# Reshaping a minibinder against a Baekduia soli RidA protein

The target is a RidA family protein from Baekduia soli, and the sequence used may be a single domain of it. The binding site spans a group of strands lined with aromatic, aliphatic and charged residues, along with an N-terminal stretch rich in proline and arginine.

Target sequence: MPASSSRPRARPPRPATRRSGSCRRSDPMTIQQHPAGESTTATPVAQGAYWRVGGFVFTNTHHGTGPDGALVAPDDCERQLEQALANLGRTLRAAGSAPERVVKIVYYVRDAAELPDHARLAWFVDCWPESSVVELRTLAPGVRVEIEAVATLEAA

The starting minibinder had 65 residues, forming five strands and a helix: SRLEIWRYELEISSEEFIERLKEFSDSVLFHEELDGVTVLEFRKGDDTYYVVLDGNEAVIIIRNR

Here is the predicted structure of the unmutated complex.
Amino acid sequence: MPASSSRPRARPPRPATRRSGSCRRSDPMTIQQHPAGESTTATPVAQGAYWRVGGFVFTNTHHGTGPDGALVAPDDCERQLEQALANLGRTLRAAGSAPERVVKIVYYVRDAAELPDHARLAWFVDCWPESSVVELRTLAPGVRVEIEAVATLEAA
Amino acid sequence: SRLEIWRYELEISSEEFIERLKEFSDSVLFHEELDGVTVLEFRKGDDTYYVVLDGNEAVIIIRNR
């Protein structure tokens, strides 16, 4: 068989029909974006941004930035992770969720060996989310870890 | 990084859609069902995909690096 084309791999197949974003009262698949905006915009969004859909919260990526917006402890993965988790907790509560409702977390790191053991993190005392560690070569200078999460909403 | 969000009404079964997504992916990070809603998370290249499935409807959230 001839070699496949050298074209980049395609995005996943799109369904033949795209439903409009018109409101369906009580539709759990309505996308609630915070801050509000068009869902197809590829513009970078704030760290505290989140999306609610299907009974889940999807958070934006969080860094170890302190109250002044500056990165805490550059080059210190554990300290940055502690701060990033605190920031994530604030986003989750704003979205109607909580740290104990996280079902999945992704850690983007430069070096997985720097990541502290979950048992050392007080944040996960009563729950243990599924986790993935993804090594990235191109985190911003001084940044050792970024996190993002999927969580359930509190029951109404 | 950039974010894309899409909503679809499927013309194939959710099971077939999931299979096509897994074949497209480089690795599957998470696949669970809660209260009849499926969450699939996977990596493709430098991007991370979050897929929410309920019946014949899907939402895809893409973190582009």
């Amino acid at each position: 068989m001839p070699a496949s084309s050298s074209r980049p791999r395609a995005r996943p197949p799109r369904p033949a029909t795209r439903r409009s974003g018109s409101c369906r009262r009580s539709d759990p698949m309505t996308i609630q974006q915070h801050p509000a905006g068009e869902s197809t915009t590829a513009t970078p969004v704030a760290q505290g941004a989140y999306w609610r859909v299907g009974g889940f919260v999807f958070t934006n990526t969080h860094h170890g930035t302190g109250p002044d917006g500056a990165l805490v402890a550059p080059d210190d993965c554990e300290r940055q992770l502690e701060q990033a988790l605190a920031n994530l907790g604030r986003t989750l509560r704003a979205a109607g969720s909580a740290p104990e409702r996280v079902v999945k977390i992704v850690y983007y790191v430069r070096d997985a060996a720097e990541l502290p053991d979950h048992a050392r993190l007080a944040w996960f005392v009563d729950c243990w989310p599924e986790s993935s560690v993804v090594e990235l070569r191109t985190l911003a200078p001084g940044v050792r870890v970024e996190i993002e999460a999927v969580a359930t909403l509190e029951a109404a | 990084s950039r974010l894309e969000i899409w909503r679809y009404e499927l013309e194939i079964s959710s099971e077939e859609f999931i299979e096509r997504l897994k074949e497209f992916s480089d690795s599957v990070l998470f696949h669970e069902e809660l209260d009849g809603v499926t969450v699939l998370e996977f990596r493709k290249g430098d991007d991370t995909y979050y897929v929410v499935l309920d019946g014949n409807e899907a939402v895809i959230i893409i973190r582009n690096r």

No binding was measured; every structure and outcome here came from computation. Each variant was compared with the template, the best design up to that point. Mutated residues belong to the binder, and the partners they touch belong to the target.

## Arg7Met, Glu9Asp, Phe17Tyr and Val39Leu

In the binder's first strand, Arg7 and Glu9 formed salt bridges with the target's Asp27 and Arg19, respectively. Helical Phe17 grazed Pro13, and Val39 in the third strand rested on Phe56 and Phe58.

Predicted affinity fell. The binder shifted: Met7 only brushed Cys23 and Arg24, Asp9 paired with Arg24, Tyr17 met Pro8, and Leu39 additionally reached Val150. The new contacts may not have repaid the loss of both original salt bridges.

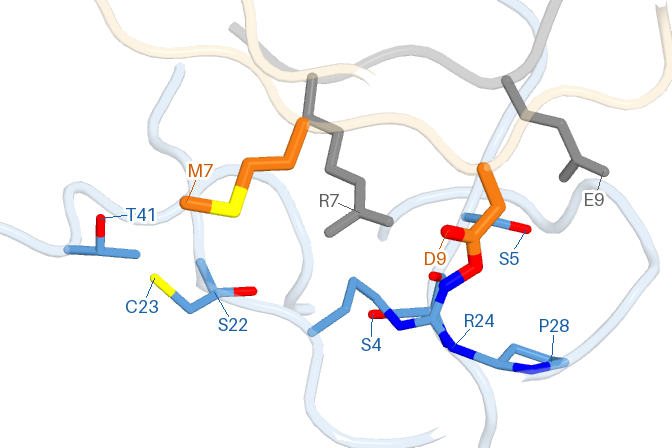
Arg7Met and Glu9Asp near the target's Cys23 and Arg24, with old side chains gray, new ones orange and target residues blue. Each close-up shows one of several predicted models, with close polar atoms joined by dashes; the text counts only contacts that most of the models share.

## Arg7Glu, Phe30Ala and Tyr50Asn

Arg7 paired with Asp27, while Phe30 in the second strand covered Val103, Lys104 and Glu130. Tyr50, in the fourth, lay against Phe58, Glu148 and Val150 and hydrogen-bonded to Glu148.

The calculation strongly disfavored this variant and found no reliable binding mode. Removing two rings and placing an acid near the target's Asp27 could both have contributed.

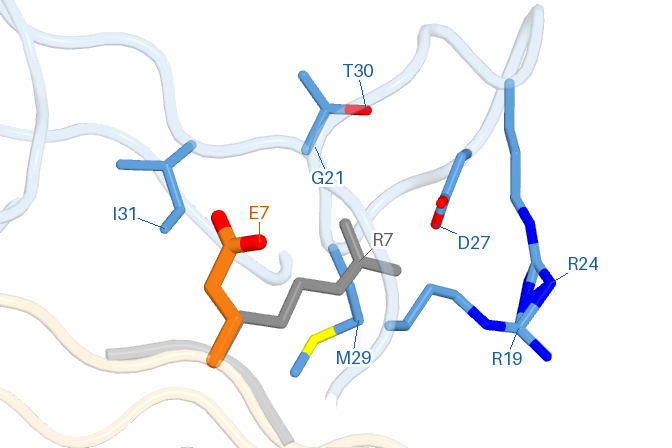
Arg7Glu overlaid on the template's pose, near the target's Arg24, Asp27 and Met29.

## Glu9Lys, Phe24Trp and Thr48Phe

Glu9 bridged to Arg19, helical Phe24 leaned on Ala10, Arg11 and Pro12, and Thr48 in the fourth strand hydrogen-bonded to Tyr108.

Predicted affinity dropped sharply. In an altered pose, Lys9 skimmed Pro15, Trp24 skimmed Ala10, and Phe48 met Tyr108 and Val134. Giving up a salt bridge and a hydrogen bond plausibly outweighed the added packing.

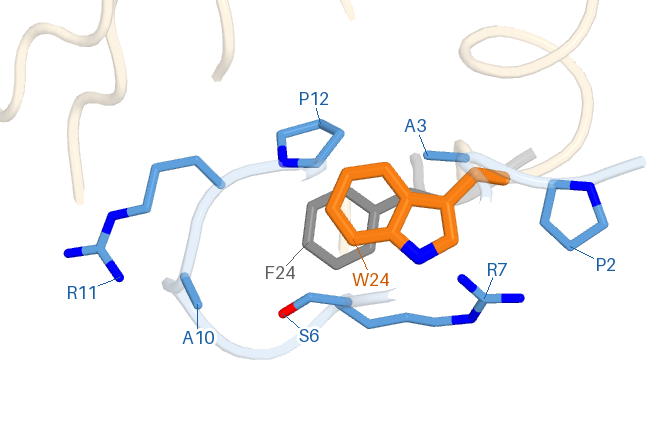
Phe24Trp beside the target's Ala10, Arg11 and Pro12.

## Trp6His, Glu9Ile, Glu57Arg and Ala58Leu

Trp6 touched Arg14 and Arg18, and Glu9 paired with Arg19. In the fifth strand, Glu57 bridged to Arg24 near Asp27 and Met29, while Ala58 grazed Met29.

This combination was heavily disfavored by the calculation, which could not place it with confidence. Losing two acids probably suited the target's arginine-rich stretch poorly.

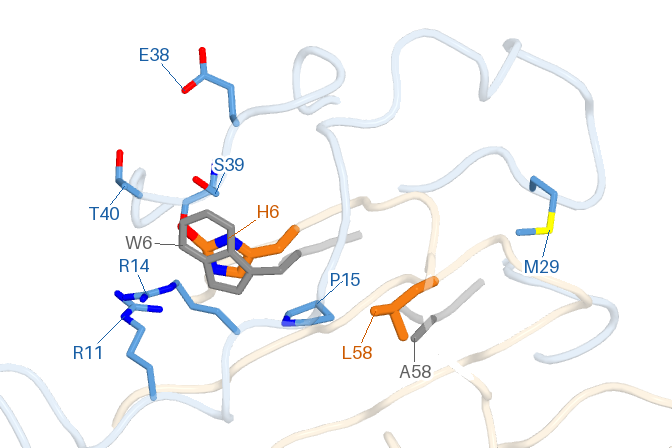
Trp6His and Ala58Leu with the target's Arg11, Arg14 and Met29.

## Ile5Gln, Val39Trp, Tyr50Lys and Asp54Phe

Ile5 rested on Trp51, Val39 on Phe56 and Phe58, and Asp54 on Met29. Tyr50 combined packing on Phe58 and Val150 with its bond to Glu148.

Predicted affinity fell steeply. Gln5 had no stable partner, Trp39 spread toward Lys104 and Val106, and Phe54 met Val53 and Gly54. Lys50 bridged to Glu148 and bonded to Thr59's backbone. The binder moved and its Arg7 lost Asp27, suggesting that the new shapes disturbed the wider fit.

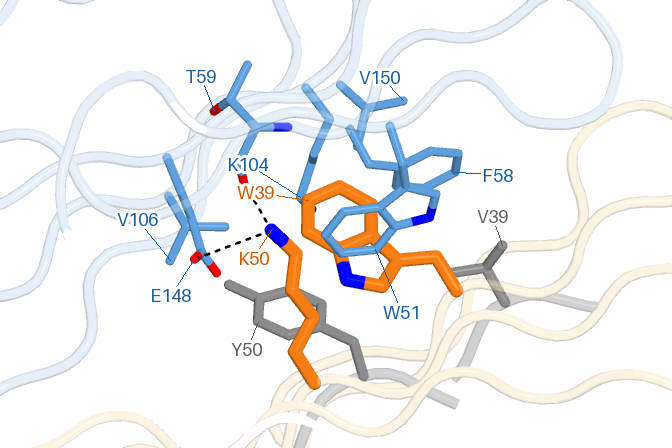
Val39Trp and Tyr50Lys among the target's Phe58, Lys104, Val106 and Glu148.

## Arg2Ile, Phe30Arg, Val37Ser and Tyr50Trp

Arg2 touched Ala42, and Val37 touched Gly54 and Phe56. Phe30 covered the patch around Val103, while Tyr50 bonded to Glu148.

The calculation weighed strongly against the variant. In the displaced binder, Ile2 lacked a partner, Ser37 kept Phe56, and Arg30 bonded to Val103's backbone. Trp50 packed broadly but lost Glu148, and the binder's Arg7 lost Asp27. Extra bulk apparently could not replace these polar pairings.

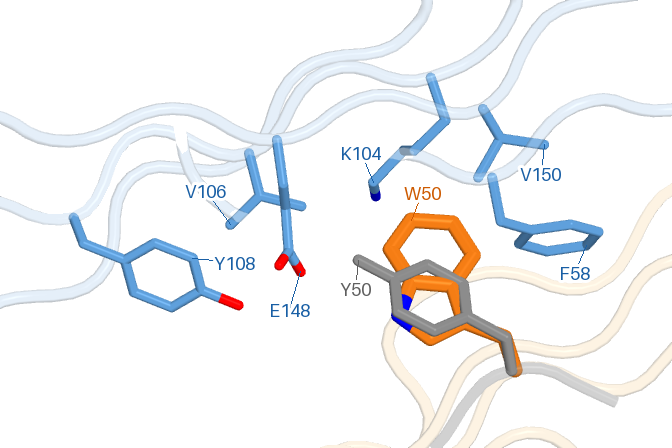
Tyr50Trp among the target's Phe58, Val106, Glu148 and Val150.

## Glu4Leu, Leu29Tyr, Lys44Leu and Val52Ala

Glu4 brushed Arg11, Leu29 sat on Ser132, and Lys44 lay near the similarly charged Arg9. Val52, in the fourth strand, nestled against Met29 and Phe58.

A large fall in predicted affinity followed, with no dependable pose. Ala52 may have left a gap and Tyr29 may have crowded the interface, but neither was tested alone.

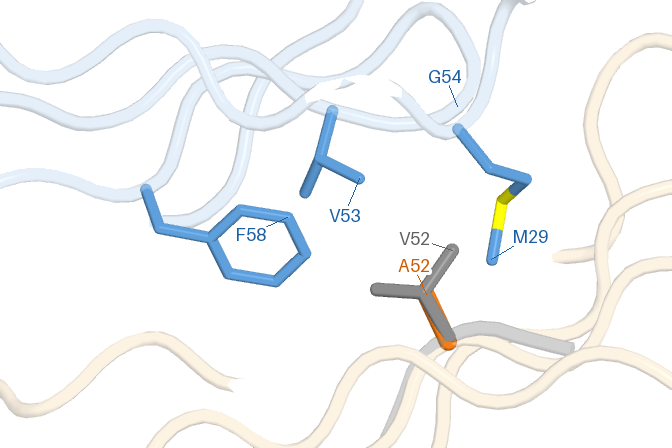
Val52Ala overlaid on the template's pose, beside the target's Met29 and Phe58.

## Leu10Tyr, Phe24Trp and Glu41His

Leu10, in a loop, touched Pro15, and Phe24 lay along Ala10 to Pro12. Glu41 in the third strand formed a salt bridge with Lys104.

Predicted affinity fell substantially. The pose changed, with Tyr10 lacking a steady partner, Trp24 on Ala10 and Pro12, and His41 hydrogen-bonded to Glu148. A mostly neutral histidine is probably a poor substitute for an acid facing lysine.

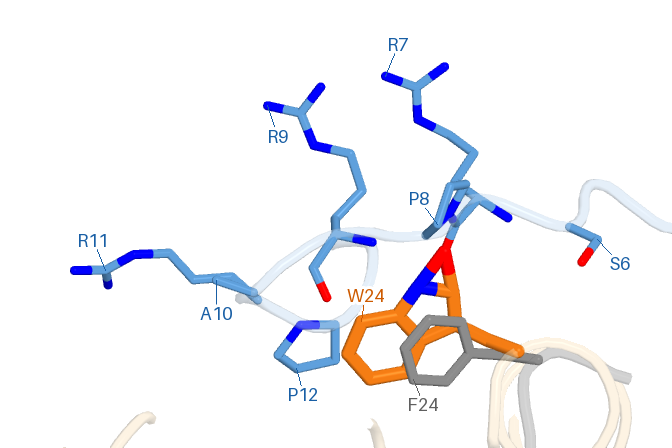
Phe24Trp along the target's Ala10, Arg11 and Pro12.

## Glu11Arg, Phe30Trp, Ile61Phe and Asn64Gly

Loop residue Glu11 touched Ala16, and Phe30 covered Val103, Lys104 and Glu130. In the fifth strand, Ile61 met Phe58, while Asn64 had no lasting contact.

The variant was strongly disfavored by the calculation, and its placement was uncertain. Larger side chains at binder positions 30 and 61 might have overfilled the interface.

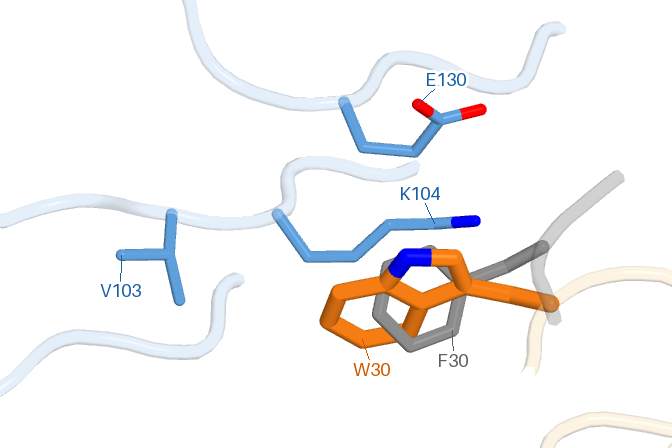
Phe30Trp with the target's Val103, Lys104 and Glu130.

## Glu9His, Phe30Glu and Glu57Lys

Glu9 and Glu57 paired with Arg19 and Arg24, respectively, and Phe30 lay against Val103, Lys104 and Glu130.

Predicted affinity plunged, and no trustworthy pose emerged. Likely costs included both salt bridges and the placement of a new acid beside the target's Glu130.

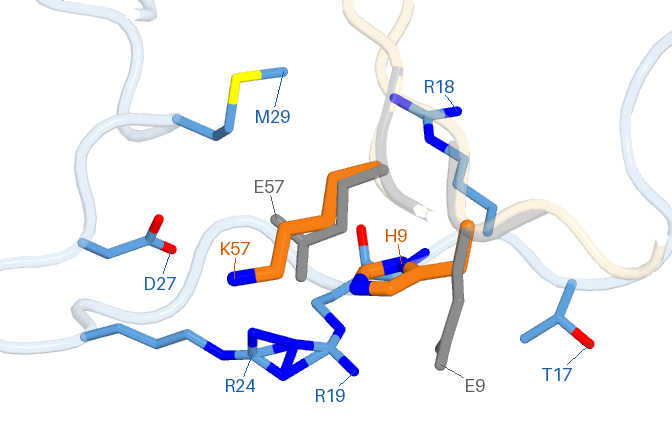
Glu57Lys and Glu9His overlaid on the template's pose, near the target's Arg19, Arg24 and Asp27.

## Leu29Phe, Glu57Gly and Asn64Asp

Leu29 rested on Ser132, Glu57 bridged to Arg24, and Asn64 had no regular partner.

The calculation disfavored these mutations by a wide margin. Phe29 only grazed Lys104, Glu130 and Ser132, and neither Gly57 nor Asp64 held a contact. The binder shifted, and its Arg63 lost a hydrogen bond to Asn60. Glycine may also have loosened the strand.

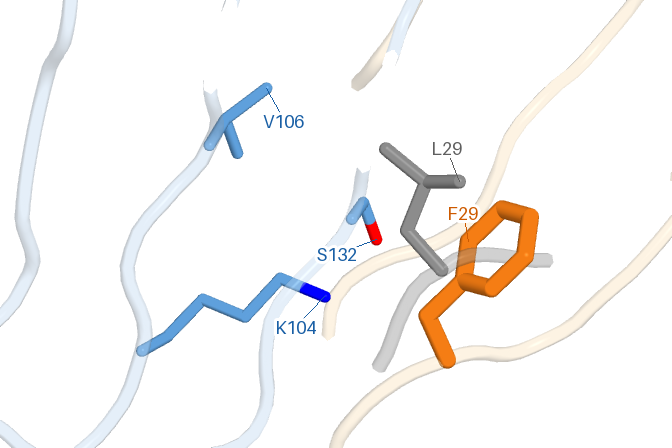
Leu29Phe near the target's Lys104, Val106 and Ser132.

## Leu10Tyr, Glu11Asp and Phe24Trp

Leu10 and Glu11 touched Pro15 and Ala16, respectively, and Phe24 lay along Ala10 to Pro12.

Predicted affinity rose, and this variant became the template. Tyr10 and Asp11 had no steady partners and Trp24 rested on Pro12, so the contacts did not explain the gain. Tyr10 and Trp24 had fared badly alongside Glu41His, which cast suspicion on that mutation, although Glu11Asp also distinguished the two variants.

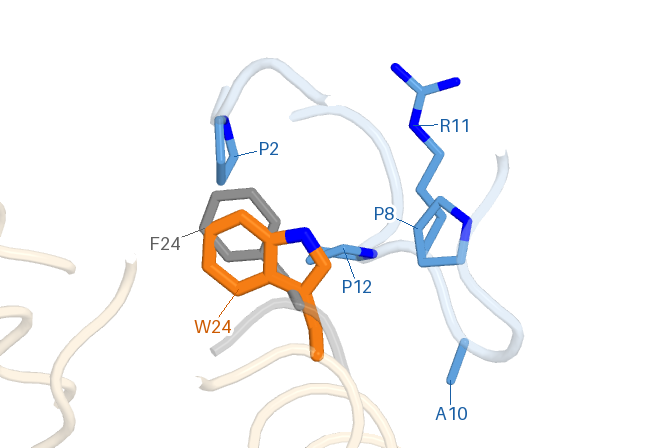
Phe24Trp near the target's Ala10, Arg11 and Pro12.

## Phe17Glu, Arg20Lys and Leu34Ile

In the helix, Phe17 skimmed Pro13 and Arg20 now had no stable contact. Leu34, in the second strand, sat on Phe56.

This variant was disfavored by the calculation. Glu17 met Ala16, Lys20 remained free, and Ile34 added Val103. As the pose moved, the binder's Arg7 lost Asp27 and its Val39 lost Phe58, perhaps outweighing those additions.

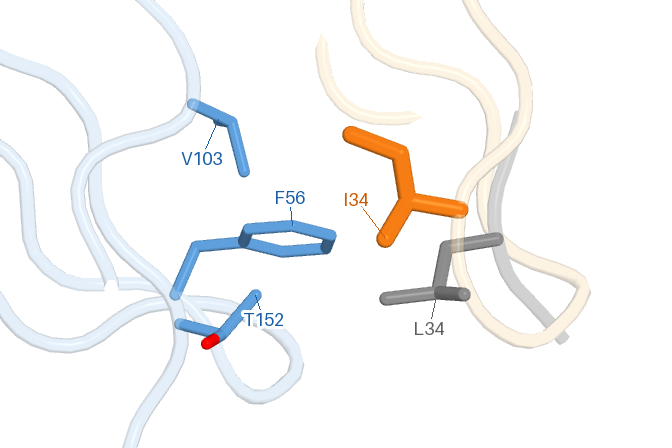
Leu34Ile among the target's Phe56, Val103 and Thr152.

## Arg2Tyr, Tyr8Ile, Arg20Met and Ile61Leu

Arg2 grazed Thr41, Tyr8 lay on Arg14, Arg20 had no steady partner, and Ile61 touched Phe58.

The calculation favored this variant, so all four mutations entered the template. Tyr2 held no contact, Ile8 brushed Thr17, and Met20 brushed Pro13. Leu61 reached both Trp51 and Phe58. Its different branching may have suited these rings, and removing two arginines may have eased repulsion from the basic N-terminal stretch, but neither effect was isolated.

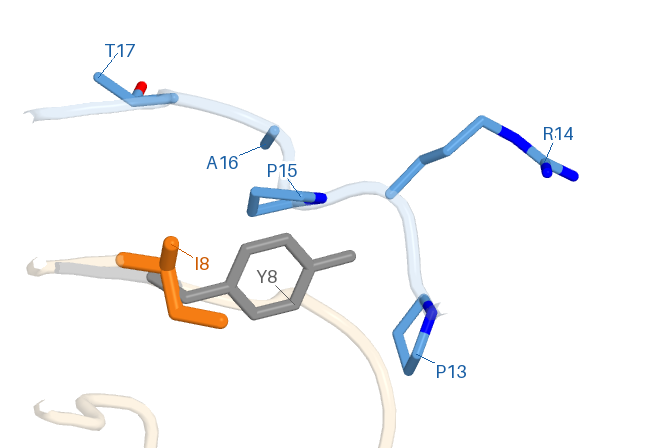
Tyr8Ile along the target's Pro13 to Thr17.

## Ile5Val, Arg7Ile and Arg65Phe

Ile5 rested on Trp51, and Arg7 touched Ile31 while pairing with Asp27. Terminal Arg65 lay on Tyr108 and Leu136 and bridged to Glu146.

Predicted affinity declined. In a shifted pose, Val5 only skimmed Ile31 and Trp51. Ile7 and Phe65 preserved the packing but could not form salt bridges, a likely cost even though the binder's Glu9 gained one with Arg24.

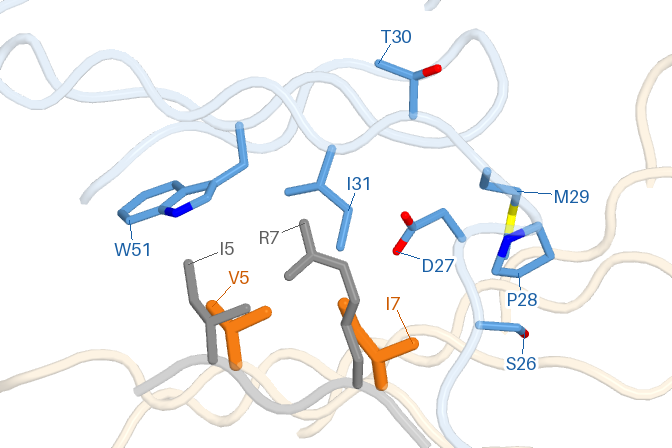
Arg7Ile and Ile5Val near the target's Asp27, Ile31 and Trp51.

## Ser1Gly, Arg7Ile and Leu21Phe

Ser1 grazed Thr61, Arg7 engaged Asp27 and Ile31, and helical Leu21 had no lasting partner.

The calculation preferred the template. The binder moved, Gly1 lost contact, Ile7 kept Ile31, and Phe21 gained Pro12 and Pro13. Both Arg7Ile variants lacked the bridge to Asp27, suggesting a shared cause.

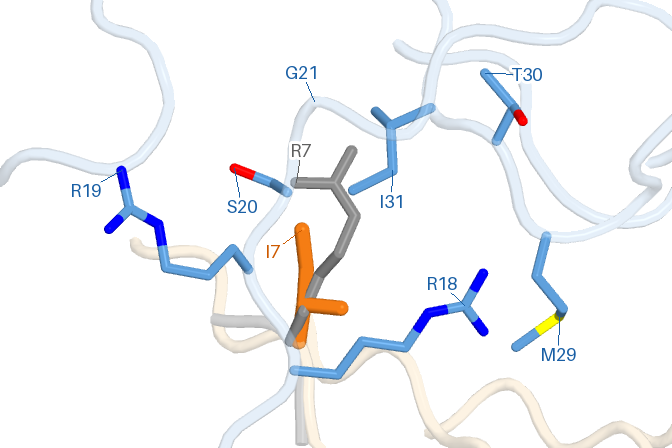
Arg7Ile near the target's Arg19, Met29 and Ile31.

## Glu23Leu, Glu41Gln and Tyr50Leu

Helical Glu23 had no stable contact, Glu41 paired with Lys104, and Tyr50 packed on Phe58 and Val150 while bonding to Glu148.

Predicted affinity fell a long way, and the pose changed. Leu23 stayed free, Gln41 merely brushed Lys104, Val106 and Glu148, and Leu50 retained only Phe58 and Val150. The missing charge and hydroxyl were probable liabilities.

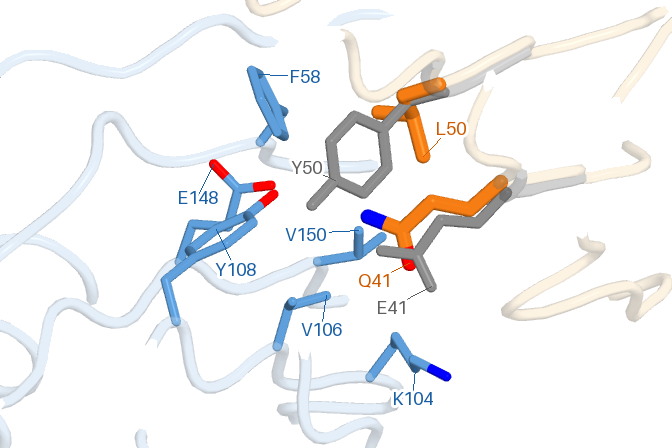
Tyr50Leu and Glu41Gln among the target's Phe58, Lys104, Glu148 and Val150.

## What the predictions favor

The best design overall carried Arg2Tyr, Tyr8Ile, Leu10Tyr, Glu11Asp, Arg20Met, Phe24Trp and Ile61Leu. It was favored over the start and had a confidently predicted interface.

Final sequence: SYLEIWRIEYDISSEEFIEMLKEWSDSVLFHEELDGVTVLEFRKGDDTYYVVLDGNEAVILIRNR

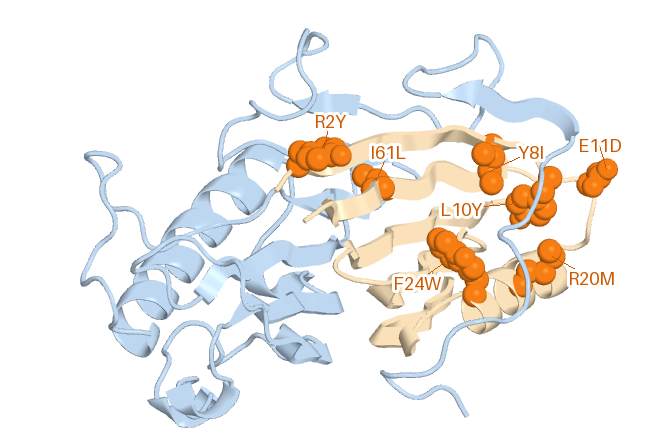
The whole final complex, with the target pale blue, the binder pale orange and side chains that differ from the start as orange spheres.

The predictions favored aliphatic side chains against the target's Trp51, Phe56, Phe58 and Met29, supplied by binder residues Leu3, Ile5, Leu34, Val37, Val39, Val52, Val59 and Leu61. They also favored keeping the binder's Phe30 over Val103 and its Tyr50, which offered a ring to Phe58 and a hydroxyl to Glu148.

Around this core, the models favored complementary charges: binder Arg7, Arg63 and Arg65 faced Asp27, Glu148 and Glu146, while binder Glu9 and Glu41 faced Arg19 and Lys104.

Changes to avoid, as far as combined mutations can show, were removing those charges, replacing the binder's Phe30, Tyr50 or Glu57, and enlarging its Leu29 or Val39. The computed gains came from variants that altered mostly peripheral positions and left the central polar pairings in place.